The target is a DUF4913 domain-containing protein from an unclassified Streptomyces, possibly a single domain of it: MEGPAYAQTLRQLTLWTHHVLLPVYGREVTSTAPWCSRWWEHPEAVAQLHGLWLAWGDLTGPGSGMAGPANWHRDYLGPVMNSLRDPMGPFAGCKPGGHRAKEVPPVDAKDPFGPPPGPPPA

The starting design is a minibinder of 71 residues: MEMLREMLRSLGLSEREVEEFVSEMERVAEEDPELYRFLMKEMEEAGDSPEKREEFYMILSIILRYWRRSQ

Backbone model:
């Protein structure tokens, strides 16, 4: 039985992150190089890890050139992990055992594509 | 939903957290039966293994986060 494609994708990403990425490439967590133990609660991190996982399949799988794994490390793993572990990045404020959700920047309540406001009182 | 409650309690979630997940799964059952069946199958495959339950919890959490945002 097959579920929705996005659910299958998120399942595979979660398992890859848990069984491949973090055991091999995870580093000690510090305030200057943070990592949230609830990484899936950070949509920016999920989006970046999703891209990293897709590049992994493309560059380290069957049919990739012999330089593919090195290119993945240089071109994708390094920049993505540097971005995620940036002190100002998506995991800023999270510490071991302490997830801190980030606030979304506010958006103006008026929708420029929505209906116009009602007429002013007479 | 008793099986989901037991699984989440076994992972140490608070009763509030457990009921939040259960409530959301009830909405999924009504609004997206295909996703509901997928998640229930994942839960059943985790069985009694603590490691598989942790993996199911992570999978459940990320999928529901994205489902919630798509509403």

The site is largely helical. One target helix presents P4, A7, Q8, L10, R11, T14, L15, H18 and H19, and beside it lies a patch made of the target's R38, W39, W40, E41, P43 and V46. The binder lays its fourth helix across both, with M58, I59, I62, I63 and Y66 supplying nonpolar surface, while its third helix reaches the stretch from target G3 to R11. Each variant is made from the best design so far, called the incumbent, and compared with it. All structures and changes in binding described here are computed, not measured.

The M3R/R65I variant is predicted to be a better binder than the starting design. Binder position 3, in the first helix, makes no lasting contact with the target either way. In the fourth helix, R65 has a salt bridge and a backbone hydrogen bond to target E41 and lies against P43, whereas I65 just rests on E41. Binder Y57 also settles against target W40. The polar links at 65 are evidently dispensable, though the contacts do not show which mutation helps. Both are carried forward.

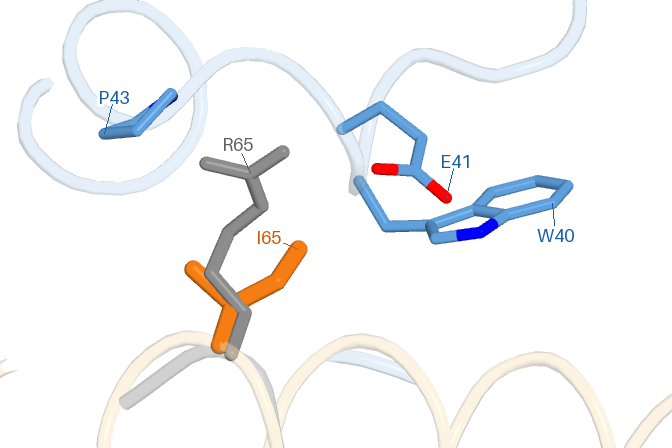
R65I beside target W40, E41 and P43, with the old side chain in gray, the new one in orange and target residues in blue. Only one of the repeated predictions is pictured each time, with dashes for its possible hydrogen bonds; the text goes by what most predictions agree on, which may be fewer bonds.

If the binder undergoes K52A/I62V, its complex with the target is expected to form far less readily. Binder position 52 stays clear of the target as lysine or alanine. At 62, in the middle of the fourth helix, the smaller valine keeps target L10 and trades V46 for W40. So modest a rearrangement does not explain so large a drop, and the incumbent stays.

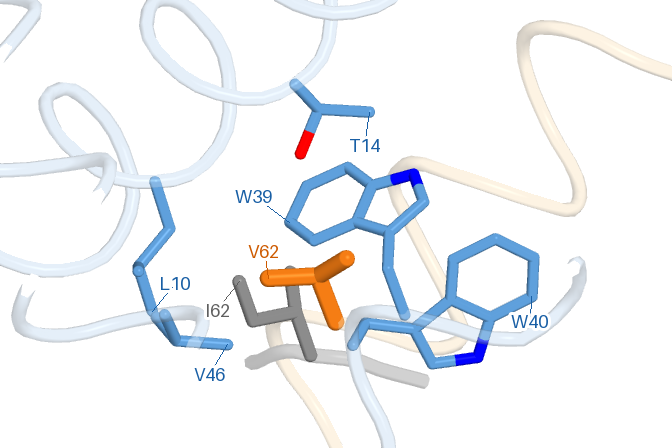
I62V among target L10, T14, W39, W40 and V46.

E55Q/M58W is a large predicted loss for binding. In the incumbent, binder E55 lies against target L15 and hydrogen-bonds to H19, while M58 fits against H18 and W40. The variant cannot be placed on the target with confidence, so its contacts are unknown. A rigid indole may not fit where flexible methionine does, and glutamine may be a poorer partner for the histidine.

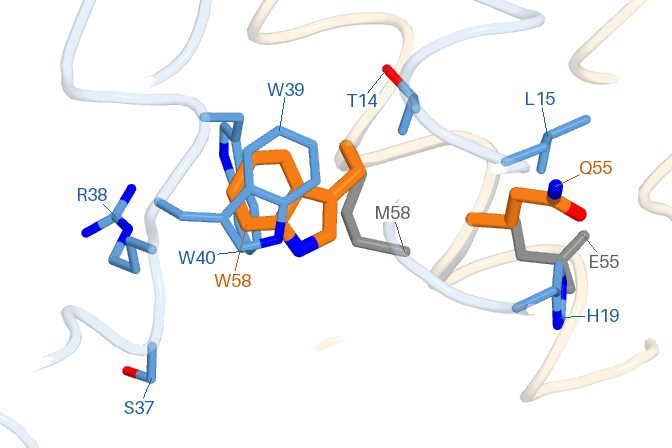
M58W and E55Q near target L15, H19, R38 and W40, with the variant laid onto the incumbent's pose.

With E24D/Y57N/I62V, predicted binding improves over the incumbent. Binder position 24, in the second helix, is away from the interface. N57 gives up the tyrosine's hydrogen bond to target R38 and only grazes W40, while V62 keeps L10 and V46 and adds T14. Binder I65 now reaches target P43 and binder D32 hydrogen-bonds to target Y6, although binder E17 comes close to the like charge of target E41. Valine is thus workable at 62, and the earlier drop may reflect K52A or the different surroundings. All three mutations are kept.

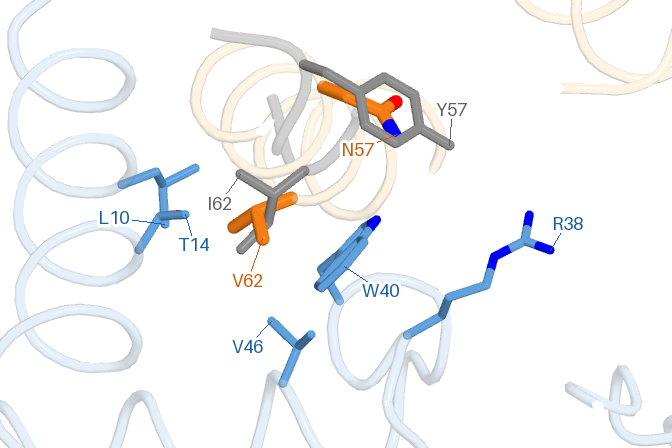
I62V and Y57N with target L10, T14, R38, W40 and V46.

Against this target, F21K/R69M is predicted to be a better binder than the incumbent. Binder F21, in the second helix, has no regular target partner, but K21 forms a salt bridge with target E41. Position 69 stays out of contact. Binder S61 gains a hydrogen bond to the same glutamate, which binder E17 no longer crowds. Binder Y66 meets target Y6 as D32 lets go of it, and binder E34 leaves target G3. Better charge pairing around target E41 is a plausible cause, though R69M may contribute. This variant becomes the incumbent.

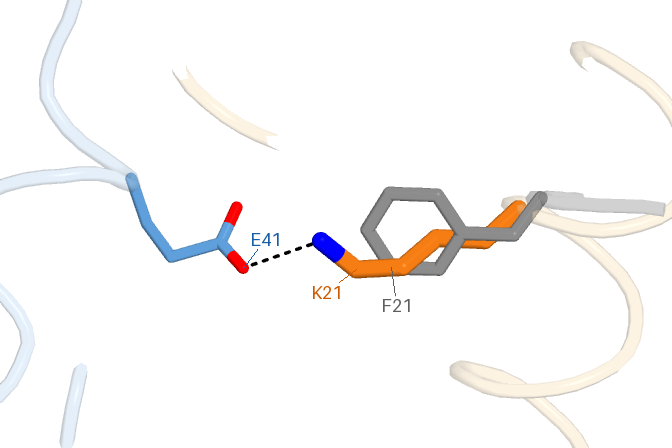
F21K and target E41.

Given K21R/V62L, the binder is expected to form its complex less readily. Binder R21 keeps the salt bridge to target E41 but brings its positive charge near target R38. L62 holds target L10 and V46 and loses T14. Binder S61 parts from target W40 and E41, and binder E55 from target H18, while the third helix gains contacts at target G3 and P4. Charge repulsion or the shape of leucine could be shifting the fourth helix.

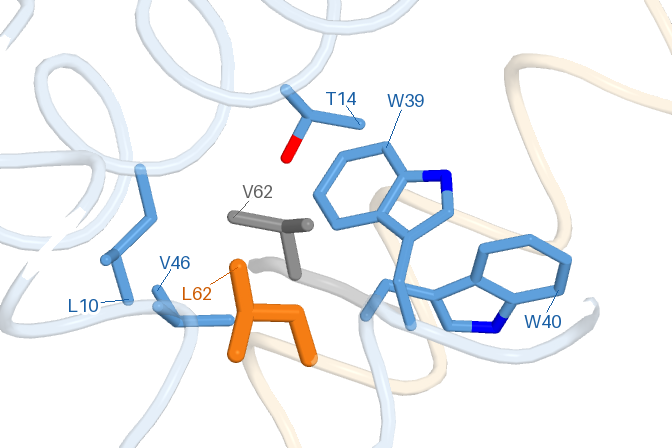
V62L among target L10, T14, W39, W40 and V46.

E54S/I63V is about neutral for predicted binding. Binder E54 only brushes target W40, so serine has little to lose. V63 keeps target L10 but falls short of A7, while binder L35 and F38 pick up target P4 and G3. A slightly smaller nonpolar residue seems tolerable at 63, but with no clear gain the incumbent stays.

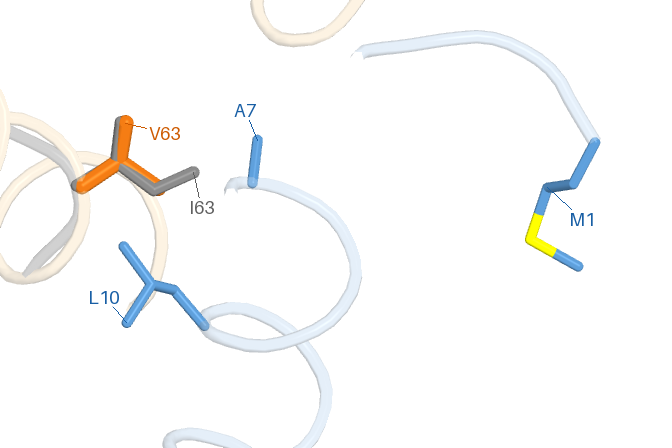
I63V beside target M1, A7 and L10.

With K21R/E55Y, predicted binding deteriorates. Binder R21 again pairs with target E41 while approaching R38. Y55 lies against target H18 and H19, without the glutamate's hydrogen bond to H19 or its contact with L15. Binder S61 loses its bond to target E41, binder E17 nears that same acid, and binder Y66 leaves target Y6. Both K21R variants share the clash of charges and the lost S61 bond, which casts suspicion on arginine without isolating it.

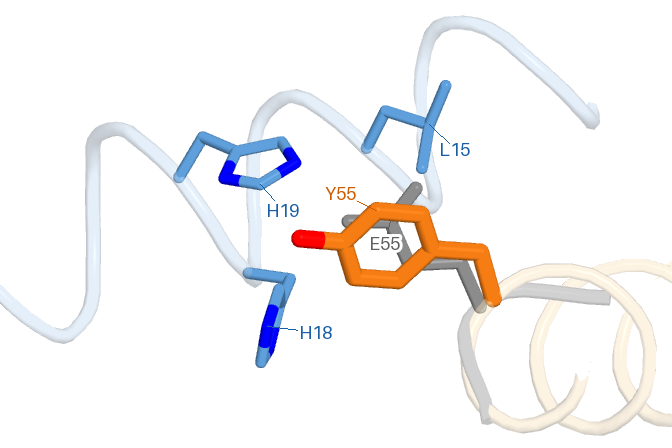
E55Y beside target L15, H18 and H19.

The E17N/E34Q/L35F variant is predicted to be a far worse binder than the incumbent. Binder E17 forms a salt bridge with target R38, which neutral asparagine cannot do. At the start of the third helix, E34 rests on target P4 and L35 skims M1 and A7. No reliable bound arrangement emerges for the variant. The missing charge and the added bulk at 35 are both possible causes.

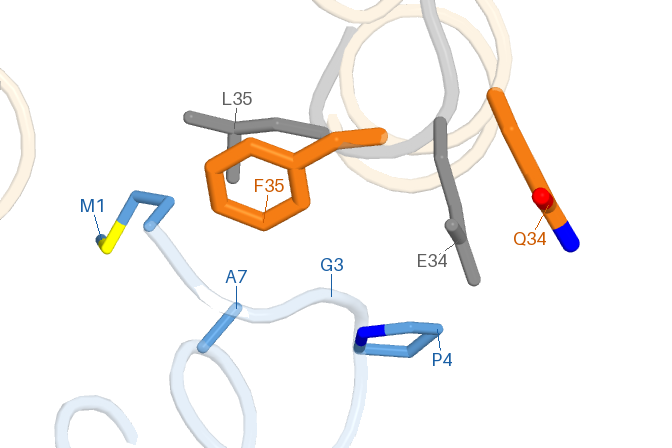
L35F and E34Q near target M1, G3, P4 and A7, with the variant laid onto the incumbent's pose.

If the binder undergoes D32N/N57R, its complex is expected to form about as readily as before. Binder position 32, in a loop, holds no target residue in either form. R57 lies against target W40 more fully than asparagine does, but sits near the like charge of R38, and binder E55 slips off target H18. These effects may cancel, or position 57 may matter little. Neither mutation is kept.

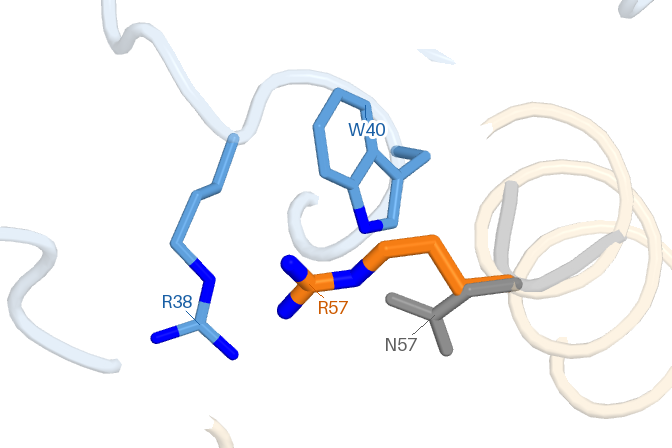
N57R beside target R38 and W40.

F38Y/S61P is a large loss for predicted binding, and the model finds no dependable placement for it. In the incumbent, binder F38 covers target A7, Q8 and R11, while S61 touches W40 and hydrogen-bonds to E41. Proline removes that hydroxyl and tends to break a helix, here the main binding helix. That makes it the likelier cause, although the extra hydroxyl at 38 may also fit poorly.

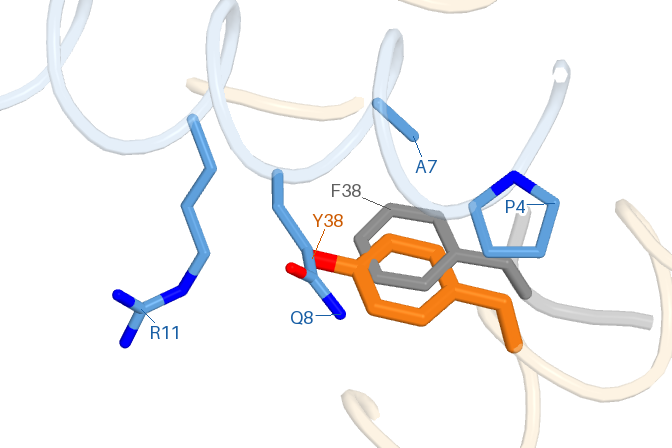
F38Y beside target P4, A7, Q8 and R11.

With I59K/V62I, predicted binding deteriorates sharply, and the variant's position on the target is uncertain. Binder I59 normally nestles against target R11, T14 and L15, next to V62 on L10, T14 and V46. Earlier incumbents carry isoleucine at 62, so suspicion falls on the lysine, which would put a positive charge in a largely nonpolar contact beside target R11.

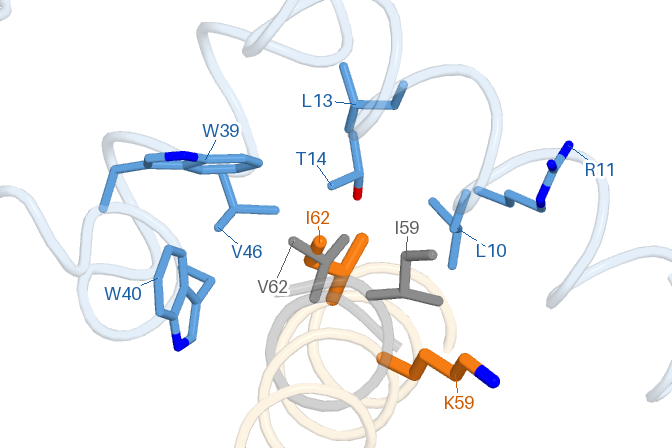
V62I and I59K with target L10, R11, T14, W40 and V46.

The E34F/N57I/I65W variant is predicted to be a worse binder than the incumbent. Binder F34 adds target G3 to its contact with P4, and I57 grazes W40 much as asparagine does. W65 keeps target P43 but loses V46, while binder V62 leaves target T14 and binder E55 leaves target H18. Tryptophan may be too large to let the fourth helix seat closely, though the other two mutations cannot be excluded.

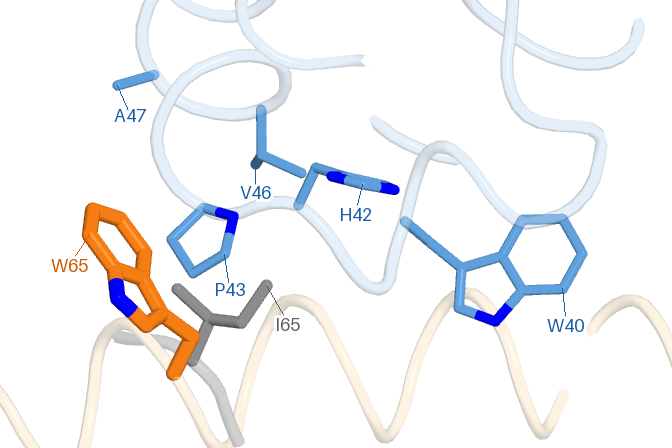
I65W among target W40, H42, P43, V46 and A47.

Given E17D/F38R/E51L, the complex is expected to form far less readily, and no trustworthy model of it results. Aspartate shortens the side chain that bridges from binder position 17 to target R38. Arginine at binder position 38 replaces the ring over target A7, Q8 and R11 with a charge that R11 would likely repel. Binder E51 has only a glancing contact with target H19, so the first two mutations are the more natural suspects.

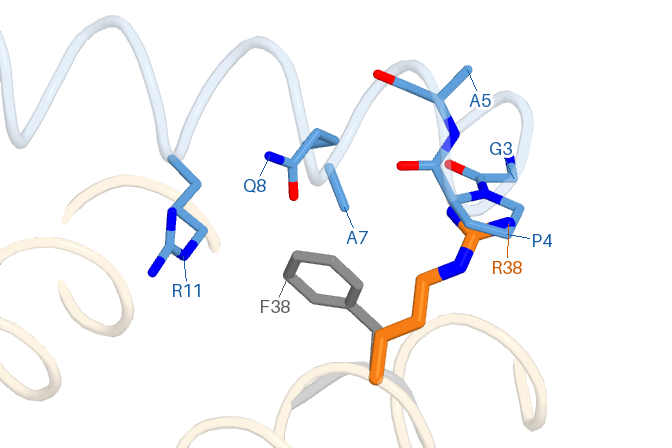
F38R near target P4, A7, Q8 and R11, with the variant laid onto the incumbent's pose.

E42H/E54L is a large predicted loss for binding, again without a credible bound structure. Binder E42, in the third helix, lies along target R11 and forms a salt bridge with it, which a mostly neutral histidine would not replace. Binder E54 is marginal to target W40 and gives way to serine in a neutral variant. That points toward the lost salt bridge, although leucine at 54 is not tested alone.

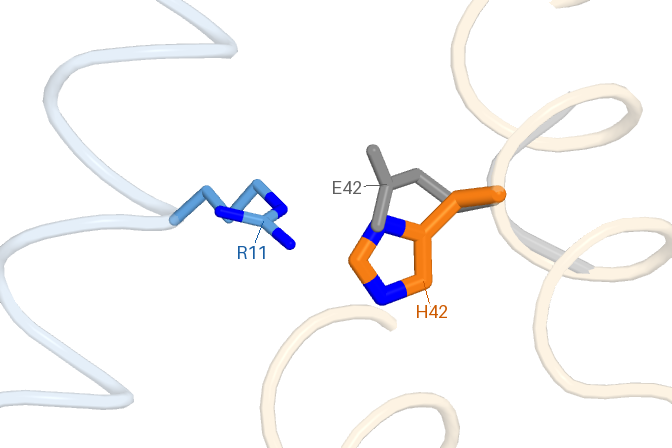
E42H and target R11, with the variant laid onto the incumbent's pose.

With D32N/K41R/I65L, predicted binding holds roughly steady. Binder N32 just brushes target M1, and binder position 41 stays off the target. L65 covers target P43 and V46 as isoleucine does, suggesting that either medium-sized aliphatic side chain serves here. The incumbent is retained.

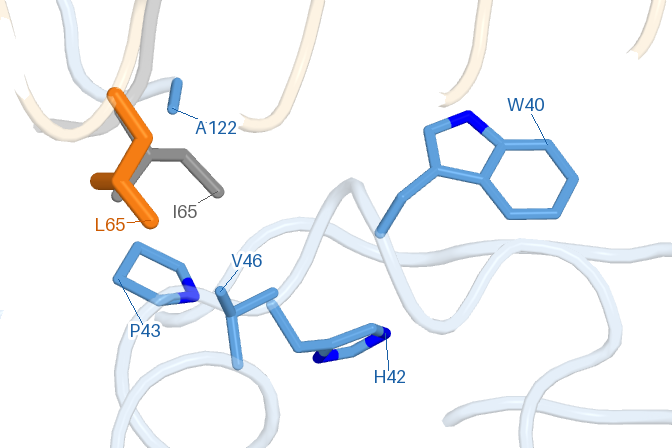
I65L among target W40, H42, P43 and V46.

The E34A/I59F variant is predicted to be a far worse binder than the incumbent. Binder A34 no longer reaches target P4. F59 keeps target R11 but moves from T14 and L15 to A7 and L10. Binder E55 loses its packing with target L15 and H18, and binder E42 its packing with target R11, while binder E54 gains target W40. The ring apparently fails to fit the isoleucine's place and unsettles its neighbors, though E34A may add to the cost.

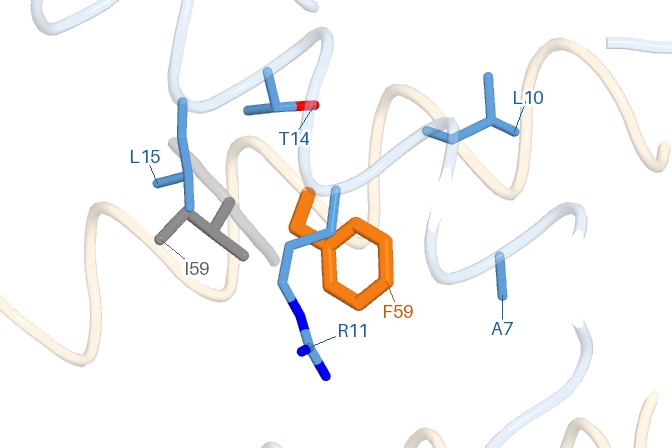
I59F among target A7, L10, R11, T14 and L15.

If the binder undergoes V62A/Y66E, its complex is expected to form far less readily. Binder A62 makes only faint contact with target L10, T14, W40 and V46. Binder Y66 spans target Y6, L10, V46 and H50 and hydrogen-bonds to H50. E66 keeps that bond and the L10 contact but gives up the other packing, and binder E55 leaves target H18. Both mutations strip nonpolar surface, for which the hydrogen bond seemingly cannot compensate.

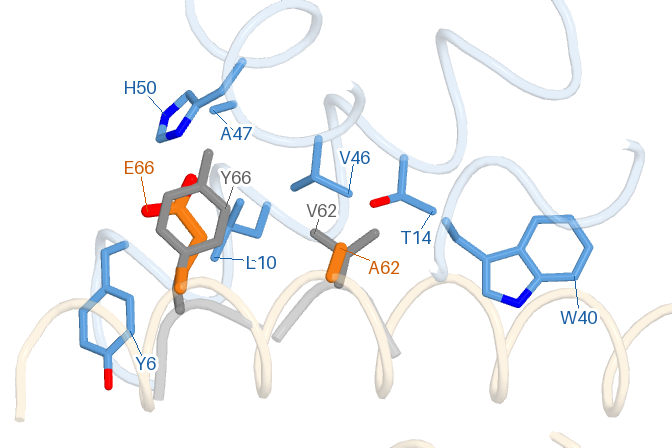
Y66E and V62A with target Y6, L10, T14, W40, V46 and H50.

E34H/Y66I is a large loss for predicted binding. Binder H34 still rests on target P4. I66 touches target M1, L10, V46 and H50, but loses Y6 and the hydrogen bond to H50. Binder N57 gains a bond to target E41, and binder V62 reaches target W39 and W53. Meanwhile binder E17 loses its salt bridge to target R38, and binder E55 separates from target H18 and loses its bond to H19. Such scattered changes suggest that the binder shifts without the tyrosine, though E34H is not ruled out.

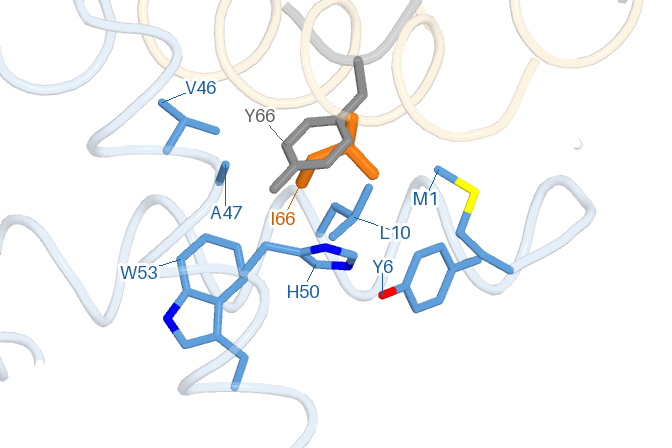
Y66I among target M1, Y6, L10, V46, H50 and W53.

The best design overall is the incumbent established by F21K/R69M. It carries M3R/F21K/E24D/Y57N/I62V/R65I/R69M, has a confidently modelled interface, and is predicted to bind far better than the starting design.

Its sequence is: MERLREMLRSLGLSEREVEEKVSDMERVAEEDPELYRFLMKEMEEAGDSPEKREEFNMILSVILIYWRMSQ

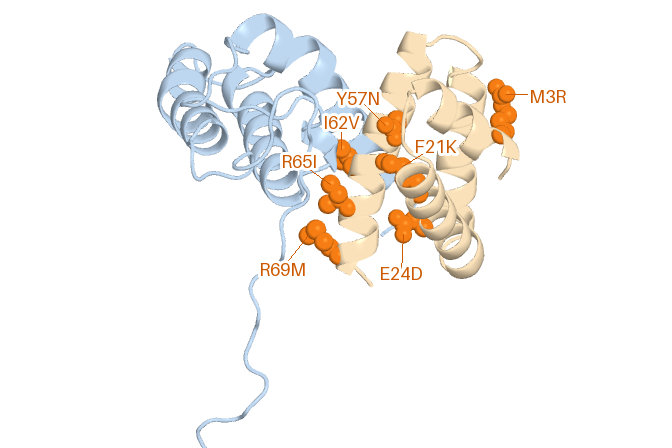
The final complex, with the target in pale blue, the binder in pale orange and side chains that differ from the start as orange spheres.

For this target, the predictions favor a continuous fourth helix with closely sized nonpolar side chains. On the binder, that means methionine at 58 against target H18 and W40, isoleucine at 59 against R11, T14 and L15, and valine at 62 against L10, T14 and V46, though valine's showing depends on the accompanying mutations. Isoleucine or valine serves at 63, and isoleucine or leucine at 65. Binder F38 covers target A7, Q8 and R11, and binder Y66 offers both a ring for target Y6, L10 and V46 and a hydrogen bond to H50.

Around this core, the predictions favor matched polar partners: binder E17 with target R38, binder E42 with target R11, binder E55 with target H19, and binder K21 and S61 with target E41. Binder positions 32, 54 and 57 appear more forgiving.

Since the mutations come in groups, the things to avoid are inferences. Poorer predicted binding accompanies large aromatics at binder positions 55, 58, 59 and 65, positive charge at 38 or 59 near target R11, and arginine at 21 near target R38. It also accompanies proline at 61, alanine or leucine at 62, and replacement of the binder's E17, E42 or Y66.